Mutating an antibody Fv against a DUF4440 protein

The target was a DUF4440 domain-containing protein from Chloroflexota: MSADPNIDEIVHRHGKAIVSMDIGQIMTDLMPEAMTKLQQAAGGGAAVQIHSYELLGHTRDGEDEVYDVKYIGPQSFTVRARWRRFGSEWKIADADIIARD

The starting Fv had a heavy chain (HC) and a light chain (LC), each numbered sequentially: VH: EVQLVQSGAEVKKPGASVKVSCKASGYIFRGFTIHWVRQAPGQGLEWIGYIFLLNLGTTYARKFQGRVTMTADTSTSTVYMELSSLRSEDTAVYYCARGGFLAPGILAYWGQGTLVTVSS VL: DVQVTQSPSSLSASVGDRVTITCRSSQSVTDELGFIFLSWYLHKPGKAPQLLIYEGSFRYSGVPDRFSGSGSGTDFTLTISSLQPEDFATYYCQQGLYYPFTFGQGTKVEIK

In silico complex, binder last:
């Protein structure tokens, strides 16, 4: 029986998945609604090489855990990801691109 | 390695329809868009639209709205573009292209193209 | 629709020449967060288009460093610093911010 990982570990797993372009893990972490919203937003994606990430901030908002993550590459950008628990798993329920460096 | 392989050339009469396929190999799945872009003889590139593989939602250029339908069969990793009510000016090479992961405006991977000829 | 206009429509140049192609959009292709949605493609007859430059200035993987892009807002430039024989092609800029996505009319680069 495995223990639930804490949300910080899951956010780091997601960040590593982005850097390695582990599409399976990235899609597992994202709710379809969040993917659709990011698809419609301008900005980064698979064509931009992301070689690292940095956690900038974390806020609890009710049952949600909101993280600001900077993805670092030729053009860096910051995502505000709203993580929500669904049973034993955490998933990104909403996401916004909030800054560009 | 991502590859997009399209169906072969088609010859059609005005008023007919054509359905072009685009089969992906490598990992190409739900976070990506598949676009169709055409080039008529002596002309530039013209964007037709895309399908978002997550929800199969489509976005078409207004010029093609009502005549184009894009669909996907995720079990075979194949996308289709059907263009109806063909006219001679629809003669073109039709390309499929994959947008970036959650970045549809950047077309890094392209199929080999499919020539569609519309003649009476 | 956002119109994208290239200049020149065609040019002839010798191997080793510096070539400059410009692209102007009818409205800014930079979003409110500062992202640039302008890409450049190379296209040879009988072959698929190839992405050269994305987001105004970033070279796609495997693109030789003689290709460079610059610009923001509405005005963009592709530069080939030393033209090579394999660079004979038609070049397209493309905006990806507003639907429908639109390409410039193309610039045919003829060697010699």
């Amino acid at each position: 029986m495995s223990a639930d990982p804490n949300i910080d570990e899951i956010v780091h797993r997601h960040g590593k998945a982005i850097v390695s372009m582990d599409i399976g893990q990235i899609m597992t972490d994202l709710m379809p609604e969040a993917m659709t919203k990011l698809q419609q937003a301008a900005g980064g994606g698979a064509a931009v090489q992301i070689h690292s990430y940095e956690l900038l901030g974390h806020t609890r908002d009710g049952e949600d855990e909101v993280y600001d993550v900077k993805y670092i590459g030729p053009q860096s950008f910051t995502v505000r990801a709203r993580w929500r628990r669904f049973g034993s798993e955490w998933k990104i329920a909403d996401a916004d691109i909030i800054a560009r460096d | 390695e991502v590859q997009l392989v399209q169906s072969g050339a088609e010859v059609k009469k005005p008023g007919a329809s054509v359905k072009v396929s685009c089969k992906a190999s490598g990992y190409i799945f739900r976070g990506f868009t598949i676009h169709w872009v055409r080039q008529a003889p002596g002309q530039g590139l013209e964007w037709i639209g895309y399908i978002f593989l997550l929800n199969l939602g489509t976005t078409y250029a207004r010029k093609f709205q009502g005549r184009v339908t894009m669909t996907a069969d995720t079990s075979t990793s194949t996308v289709y573009m059907e263009l109806s009510s063909l006219r001679s000016e629809d003669t073109a090479v039709y390309y499929c292209a994959r947008g970036g992961f959650l970045a549809p405006g950047i077309l890094a991977y392209w199929g080999q193209g499919t020539l569609v000829t519309v003649s009476s | 629709d956002v119109q994208v206009t290239q200049s020149p429509s065609s040019l002839s140049a010798s191997v080793g020449d510096r070539v400059t192609i410009t692209c102007r959009s009818s409205q800014s292709v930079t979003d409110e967060l500062g992202f640039i949605f302008l890409s450049w493609y190379l296209h040879k007859p009988g072959k698929a288009p190839q992405l050269l430059i994305y987001e105004g200035s970033f070279r796609y993987s495997g693109v030789p460093d003689r290709f460079s892009g610059s610009g923001s807002g509405t005005d963009f430039t592709l530069t080939i610093s030393s033209l090579q024989p394999e660079d004979f092609a038609t070049y397209y800029c493309q905006q990806g911010l507003y639907y429908p996505f639109t390409f410039g009319q193309g610039t045919k680069v003829e060697i010699k």

All structures and binding effects described here were predicted by computation, and none was measured.

The first design combined HC leucine 56 to glycine in CDR-H2 with HC alanine 103 to serine and HC proline 104 to phenylalanine in CDR-H3. Predicted affinity fell sharply. HC Pro104 had rested against target Gln39, HC Ala103 had grazed the same region, and HC Leu56 had no stable partner. The mutant could not be placed reliably on the target, so its contacts offered no explanation. The starting Fv remained the reference, the best design so far and the base for the next.

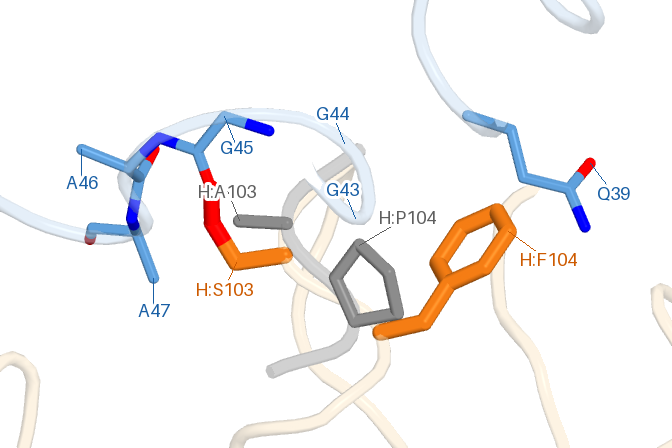
HC alanine 103 to serine and proline 104 to phenylalanine near target Gln39 and Gly43, with old side chains gray, new ones orange and target residues blue. Only one of the repeated predictions is pictured each time, with dashes for its possible hydrogen bonds; a bond that most other predictions lack is treated as absent in the text.

LC phenylalanine 58 to leucine, in CDR-L2, was predicted to boost binding. The ring had lain against Pro74 and Gln75 in a target loop, while leucine kept only Pro74. A smaller hydrophobic group may have fitted there more comfortably, though the contacts alone did not explain the gain. This design became the reference.

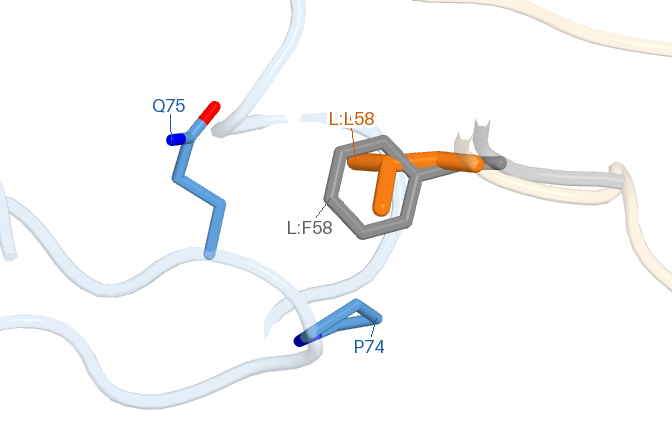
LC phenylalanine 58 to leucine beside target Pro74 and Gln75.

With HC leucine 54 to tyrosine, in CDR-H2, predicted affinity rose sharply. Leucine had touched target Met35, whereas tyrosine spanned Met27, Pro32 and Met35. HC Phe101 also gained contact with target Met35. Aromatic rings pair well with methionine and proline, so fuller coverage of this nonpolar patch probably drove the improvement. The tyrosine was carried forward.

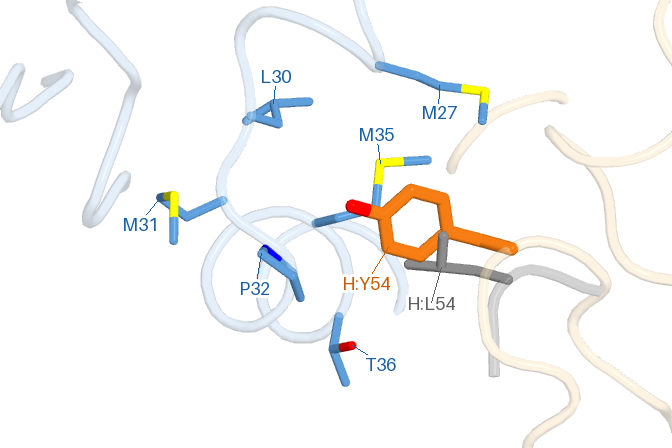
HC leucine 54 to tyrosine with target Met27, Pro32 and Met35.

LC phenylalanine 35 to leucine, in CDR-L1, was predicted to diminish binding greatly. Phenylalanine had nestled among target Gly43, Ala46, Phe77, Ile97 and Arg100. Leucine reached only Arg100, and neighboring LC Gly34 lost its backbone hydrogen bond to that arginine. Hydrophobicity alone apparently could not replace the broad, flat ring, and the reference kept it.

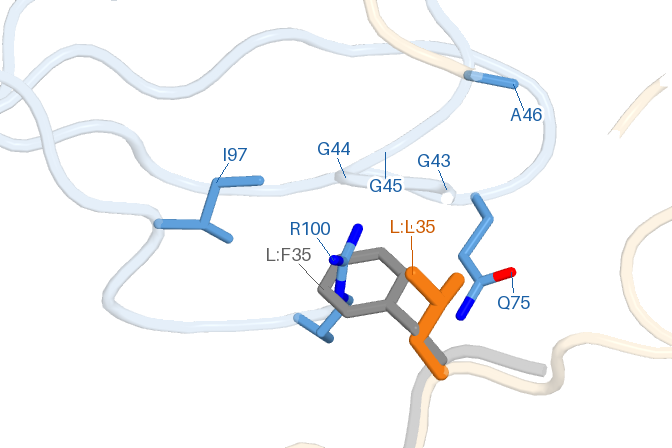
LC phenylalanine 35 to leucine among target Gly43, Ala46, Ile97 and Arg100.

Changing LC glutamate 55 to alanine, in CDR-L2, made predicted affinity fall. Glutamate had formed a salt bridge with target Arg100 and leaned on Gly44, while alanine merely brushed target Gln75. Removing the arginine's negative partner was the likely cost, and the mutation was dropped.

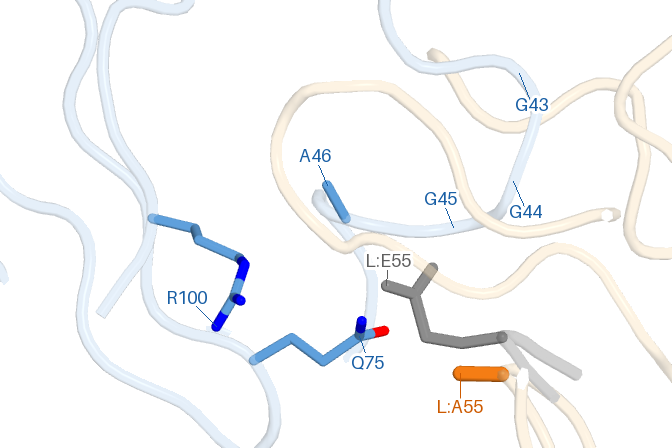
LC glutamate 55 to alanine near target Gly44, Gln75 and Arg100.

HC alanine 108 to glutamate, in CDR-H3, was predicted to boost binding and joined the reference. Alanine had made no lasting contact, and glutamate only skimmed target Val48. Elsewhere, the framework residue LC Tyr54 picked up target Gln49, while LC Phe37 let go of target Gly43. With so little direct contact, the benefit may have come from a shift in the surrounding interface.

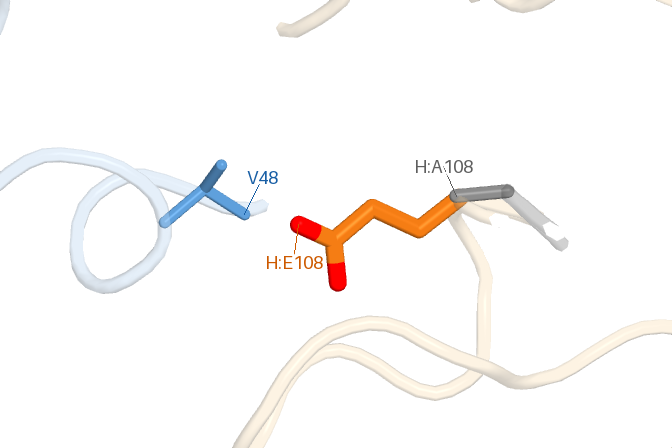
HC alanine 108 to glutamate beside target Val48.

For LC leucine 33 to tyrosine, in CDR-L1, predicted affinity fell. Leucine had covered Ile97 and Ile98 on a target strand, but tyrosine held only Ile97. The salt bridge from LC Glu55 to target Arg100 disappeared, and LC Phe35 and Glu55 both lost target Gly44, although HC Phe101 gained target Met27. The bulkier side chain may have unsettled its LC neighbors. Leucine stayed.

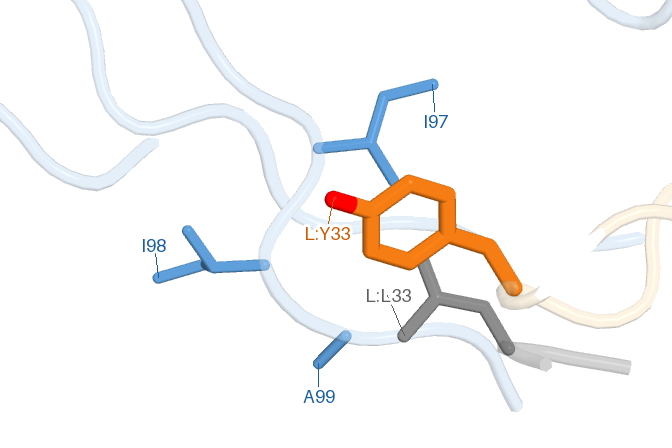
LC leucine 33 to tyrosine alongside target Ile97, Ile98 and Ala99.

Reverting HC tyrosine 54 to leucine was predicted to diminish binding. Leucine still met target Pro32 and Met35 but no longer reached Met27. HC Phe52 also lost target Met35, while LC Phe37 regained target Gly43. This supported the idea that the patch suited a larger, aromatic side chain, and the reference retained tyrosine.

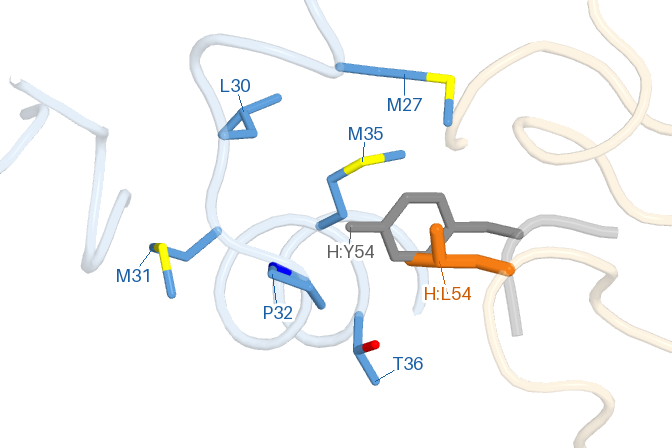
HC tyrosine 54 to leucine with target Met27, Pro32 and Met35.

The next design combined HC glycine 31 to alanine in CDR-H1, HC proline 104 to arginine in CDR-H3 and LC phenylalanine 37 to tyrosine in CDR-L1. Predicted affinity rose. HC Ala31 settled against target Met27, which glycine had only grazed. HC Arg104 exchanged proline's contact with target Gln39 for a hydrogen bond to Gln40. LC Tyr37 only brushed target Ala42 and Gly43, whereas phenylalanine had sat against Ala42 and Gly44.

Hydrogen bonds also appeared from HC Tyr50 and LC Tyr99 to target Gln40, and from the HC Ala103 backbone to target Gln39. Glutamine amides both donate and accept hydrogen bonds, so these polar partners plausibly helped, but no single mutation could be credited. All three entered the reference.

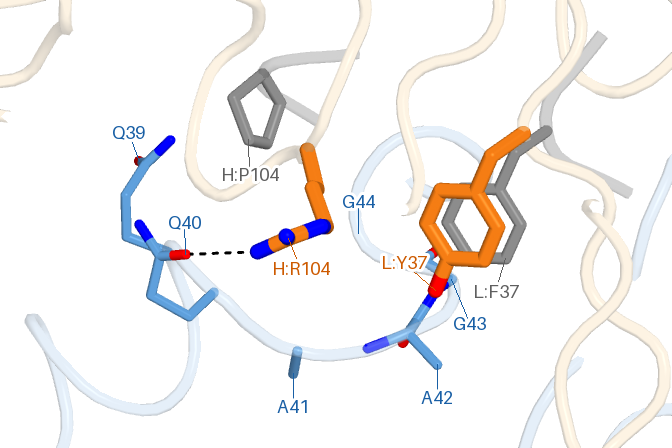
LC phenylalanine 37 to tyrosine and HC proline 104 to arginine around target Gln39, Gln40 and Ala42.

Together, HC tyrosine 54 to phenylalanine, HC isoleucine 106 to leucine and LC threonine 30 to glutamate left predicted affinity about the same. HC Phe54 kept target Met27, Pro32 and Met35, suggesting that the ring mattered more than the hydroxyl. In CDR-H3, HC Leu106 touched target Gly45 more lightly than isoleucine had, and LC position 30 had no consistent partner either way. HC Tyr50 and LC Tyr99 lost their hydrogen bonds to target Gln40. The reference stood.

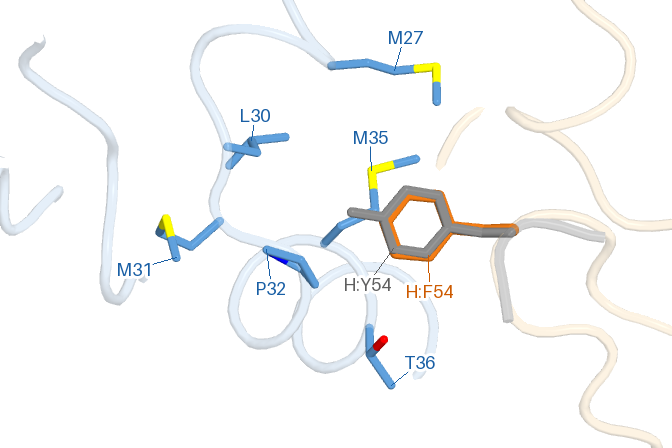
HC tyrosine 54 to phenylalanine with target Met27, Pro32 and Met35.

Another design brought together HC tyrosine 50 to histidine, HC arginine 104 to tyrosine and LC phenylalanine 35 to tyrosine, and predicted affinity fell steeply. In CDR-H2, HC His50 lost tyrosine's hydrogen bond to target Gln40. HC Tyr104 lay against target Gln39 and Gln40, replacing arginine's hydrogen bond with one to the Gln40 backbone. LC Tyr35 gave up target Ala46 and Ile97 and picked up Gly44.

The HC Ala31 backbone gained a hydrogen bond to target Gln39, but the hydrogen bonds from HC Ala103 and LC Tyr99 vanished, as did the LC Glu55 salt bridge. The damage could not be assigned to one mutation, and none was kept.

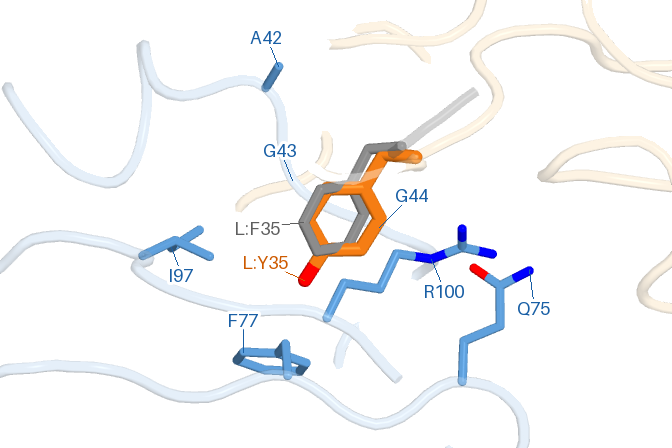
LC phenylalanine 35 to tyrosine among target Gly43, Gly44, Phe77 and Arg100.

HC alanine 31 to threonine was predicted to diminish binding. Threonine kept alanine's contact with target Met27 and added Ile23, while LC Tyr99 lost its hydrogen bond to target Gln40. These changes did not clearly explain the result, though a branched, polar side chain may have suited this greasy spot poorly. Alanine remained in the reference.

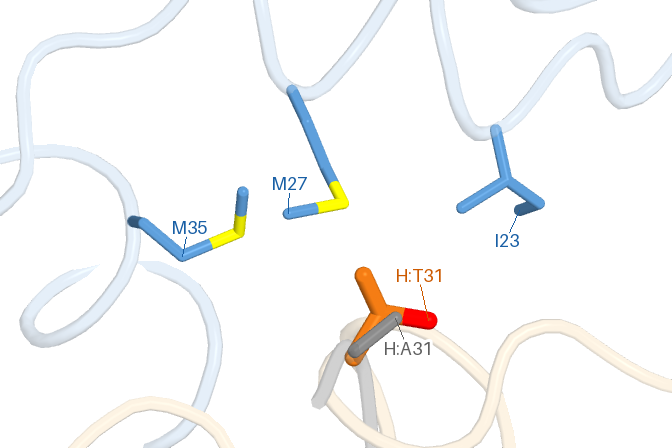
HC alanine 31 to threonine near target Ile23, Met27 and Met35.

With LC phenylalanine 35 to glutamine, predicted affinity fell. Glutamine stayed against target Gly43 and Arg100 and hydrogen bonded to the arginine, but lost Ala46, Phe77 and Ile97. LC Gly34 and Glu55 lost their polar links to target Arg100, as did HC Tyr50 to target Gln40. The new bond, and a contact between LC Leu58 and target Gln75, apparently could not make up the difference. The reference was unchanged.

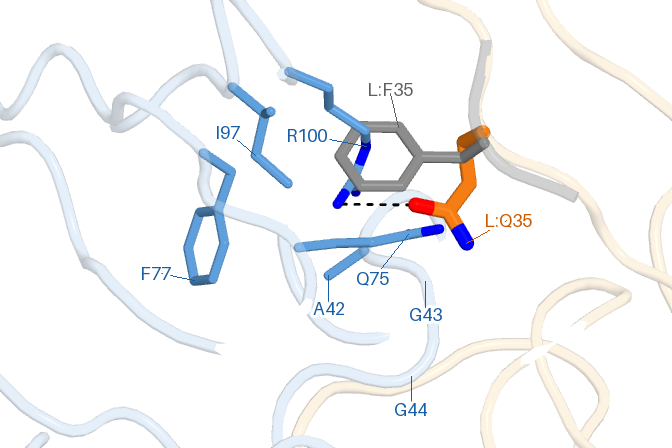
LC phenylalanine 35 to glutamine among target Gly43, Phe77, Ile97 and Arg100.

On its own, HC alanine 103 to serine had essentially no predicted effect on binding and was not carried forward. Both residues hydrogen bonded to target Gln39 through their backbone, which may explain the tolerance. HC Tyr50 and LC Tyr99 again lost their bonds to target Gln40 without an evident penalty, suggesting that those bonds contributed little.

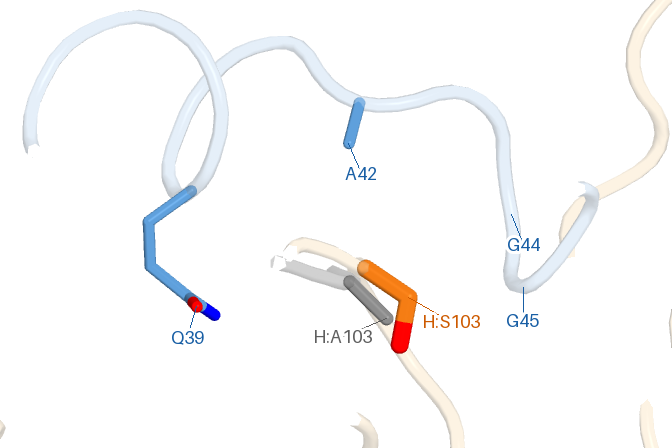
HC alanine 103 to serine near target Gln39, Ala42, Gly44 and Gly45.

LC phenylalanine 35 to tyrosine, this time alone, was predicted to diminish binding. Tyrosine kept target Ile97 and Arg100 and added Ala42, but lost Gly43, Ala46 and Phe77. Elsewhere, HC Phe101 gained target Met27. Accommodating the hydroxyl probably moved the ring out of its preferred seat, and phenylalanine stayed.

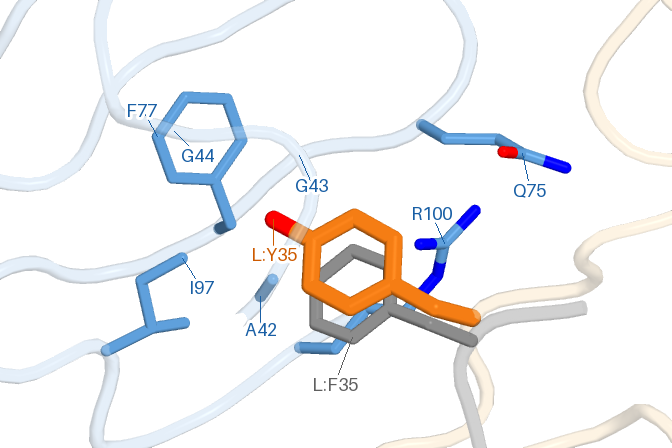
LC phenylalanine 35 to tyrosine among target Ala42, Phe77, Ile97 and Arg100.

The best design overall carried HC Ala31, Tyr54, Arg104 and Glu108 with LC Tyr37 and Leu58, and its predicted affinity was far above that of the starting Fv.

Its sequence was: VH: EVQLVQSGAEVKKPGASVKVSCKASGYIFRAFTIHWVRQAPGQGLEWIGYIFLYNLGTTYARKFQGRVTMTADTSTSTVYMELSSLRSEDTAVYYCARGGFLARGILEYWGQGTLVTVSS VL: DVQVTQSPSSLSASVGDRVTITCRSSQSVTDELGFIYLSWYLHKPGKAPQLLIYEGSLRYSGVPDRFSGSGSGTDFTLTISSLQPEDFATYYCQQGLYYPFTFGQGTKVEIK

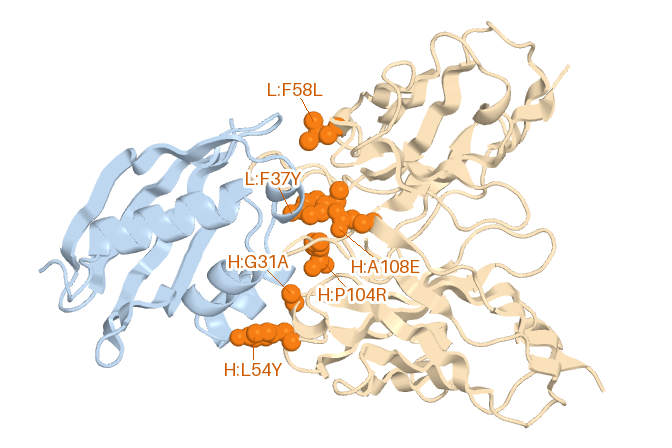
The whole final complex, with the target pale blue, the binder pale orange and side chains that differ from the start as orange spheres.

Against this target, the predictions favored nonpolar coverage of the helical surface formed by its Ile23, Met27, Pro32 and Met35. That meant an aromatic ring at HC 54 and a small residue such as alanine at HC 31, alongside HC Phe32, Phe52, Phe101 and Leu102, which were never varied. At target Gln39 and Gln40, the preferred design offered CDR-H3 backbone hydrogen bonds and HC Arg104, although the arginine was introduced only with other mutations. Glutamate was favored over alanine at HC 108, for unclear reasons.

Around target Phe77, Ile97 and Arg100, the predictions favored phenylalanine at LC 35, leucine at LC 33, a backbone hydrogen bond from LC Gly34 and a negative charge at LC 55. Leucine at LC 58 suited nearby target Pro74. The changes to avoid, by these predictions, were leucine, glutamine or tyrosine at LC 35, tyrosine at LC 33, threonine at HC 31, loss of the ring at HC 54 and loss of the salt bridge to target Arg100.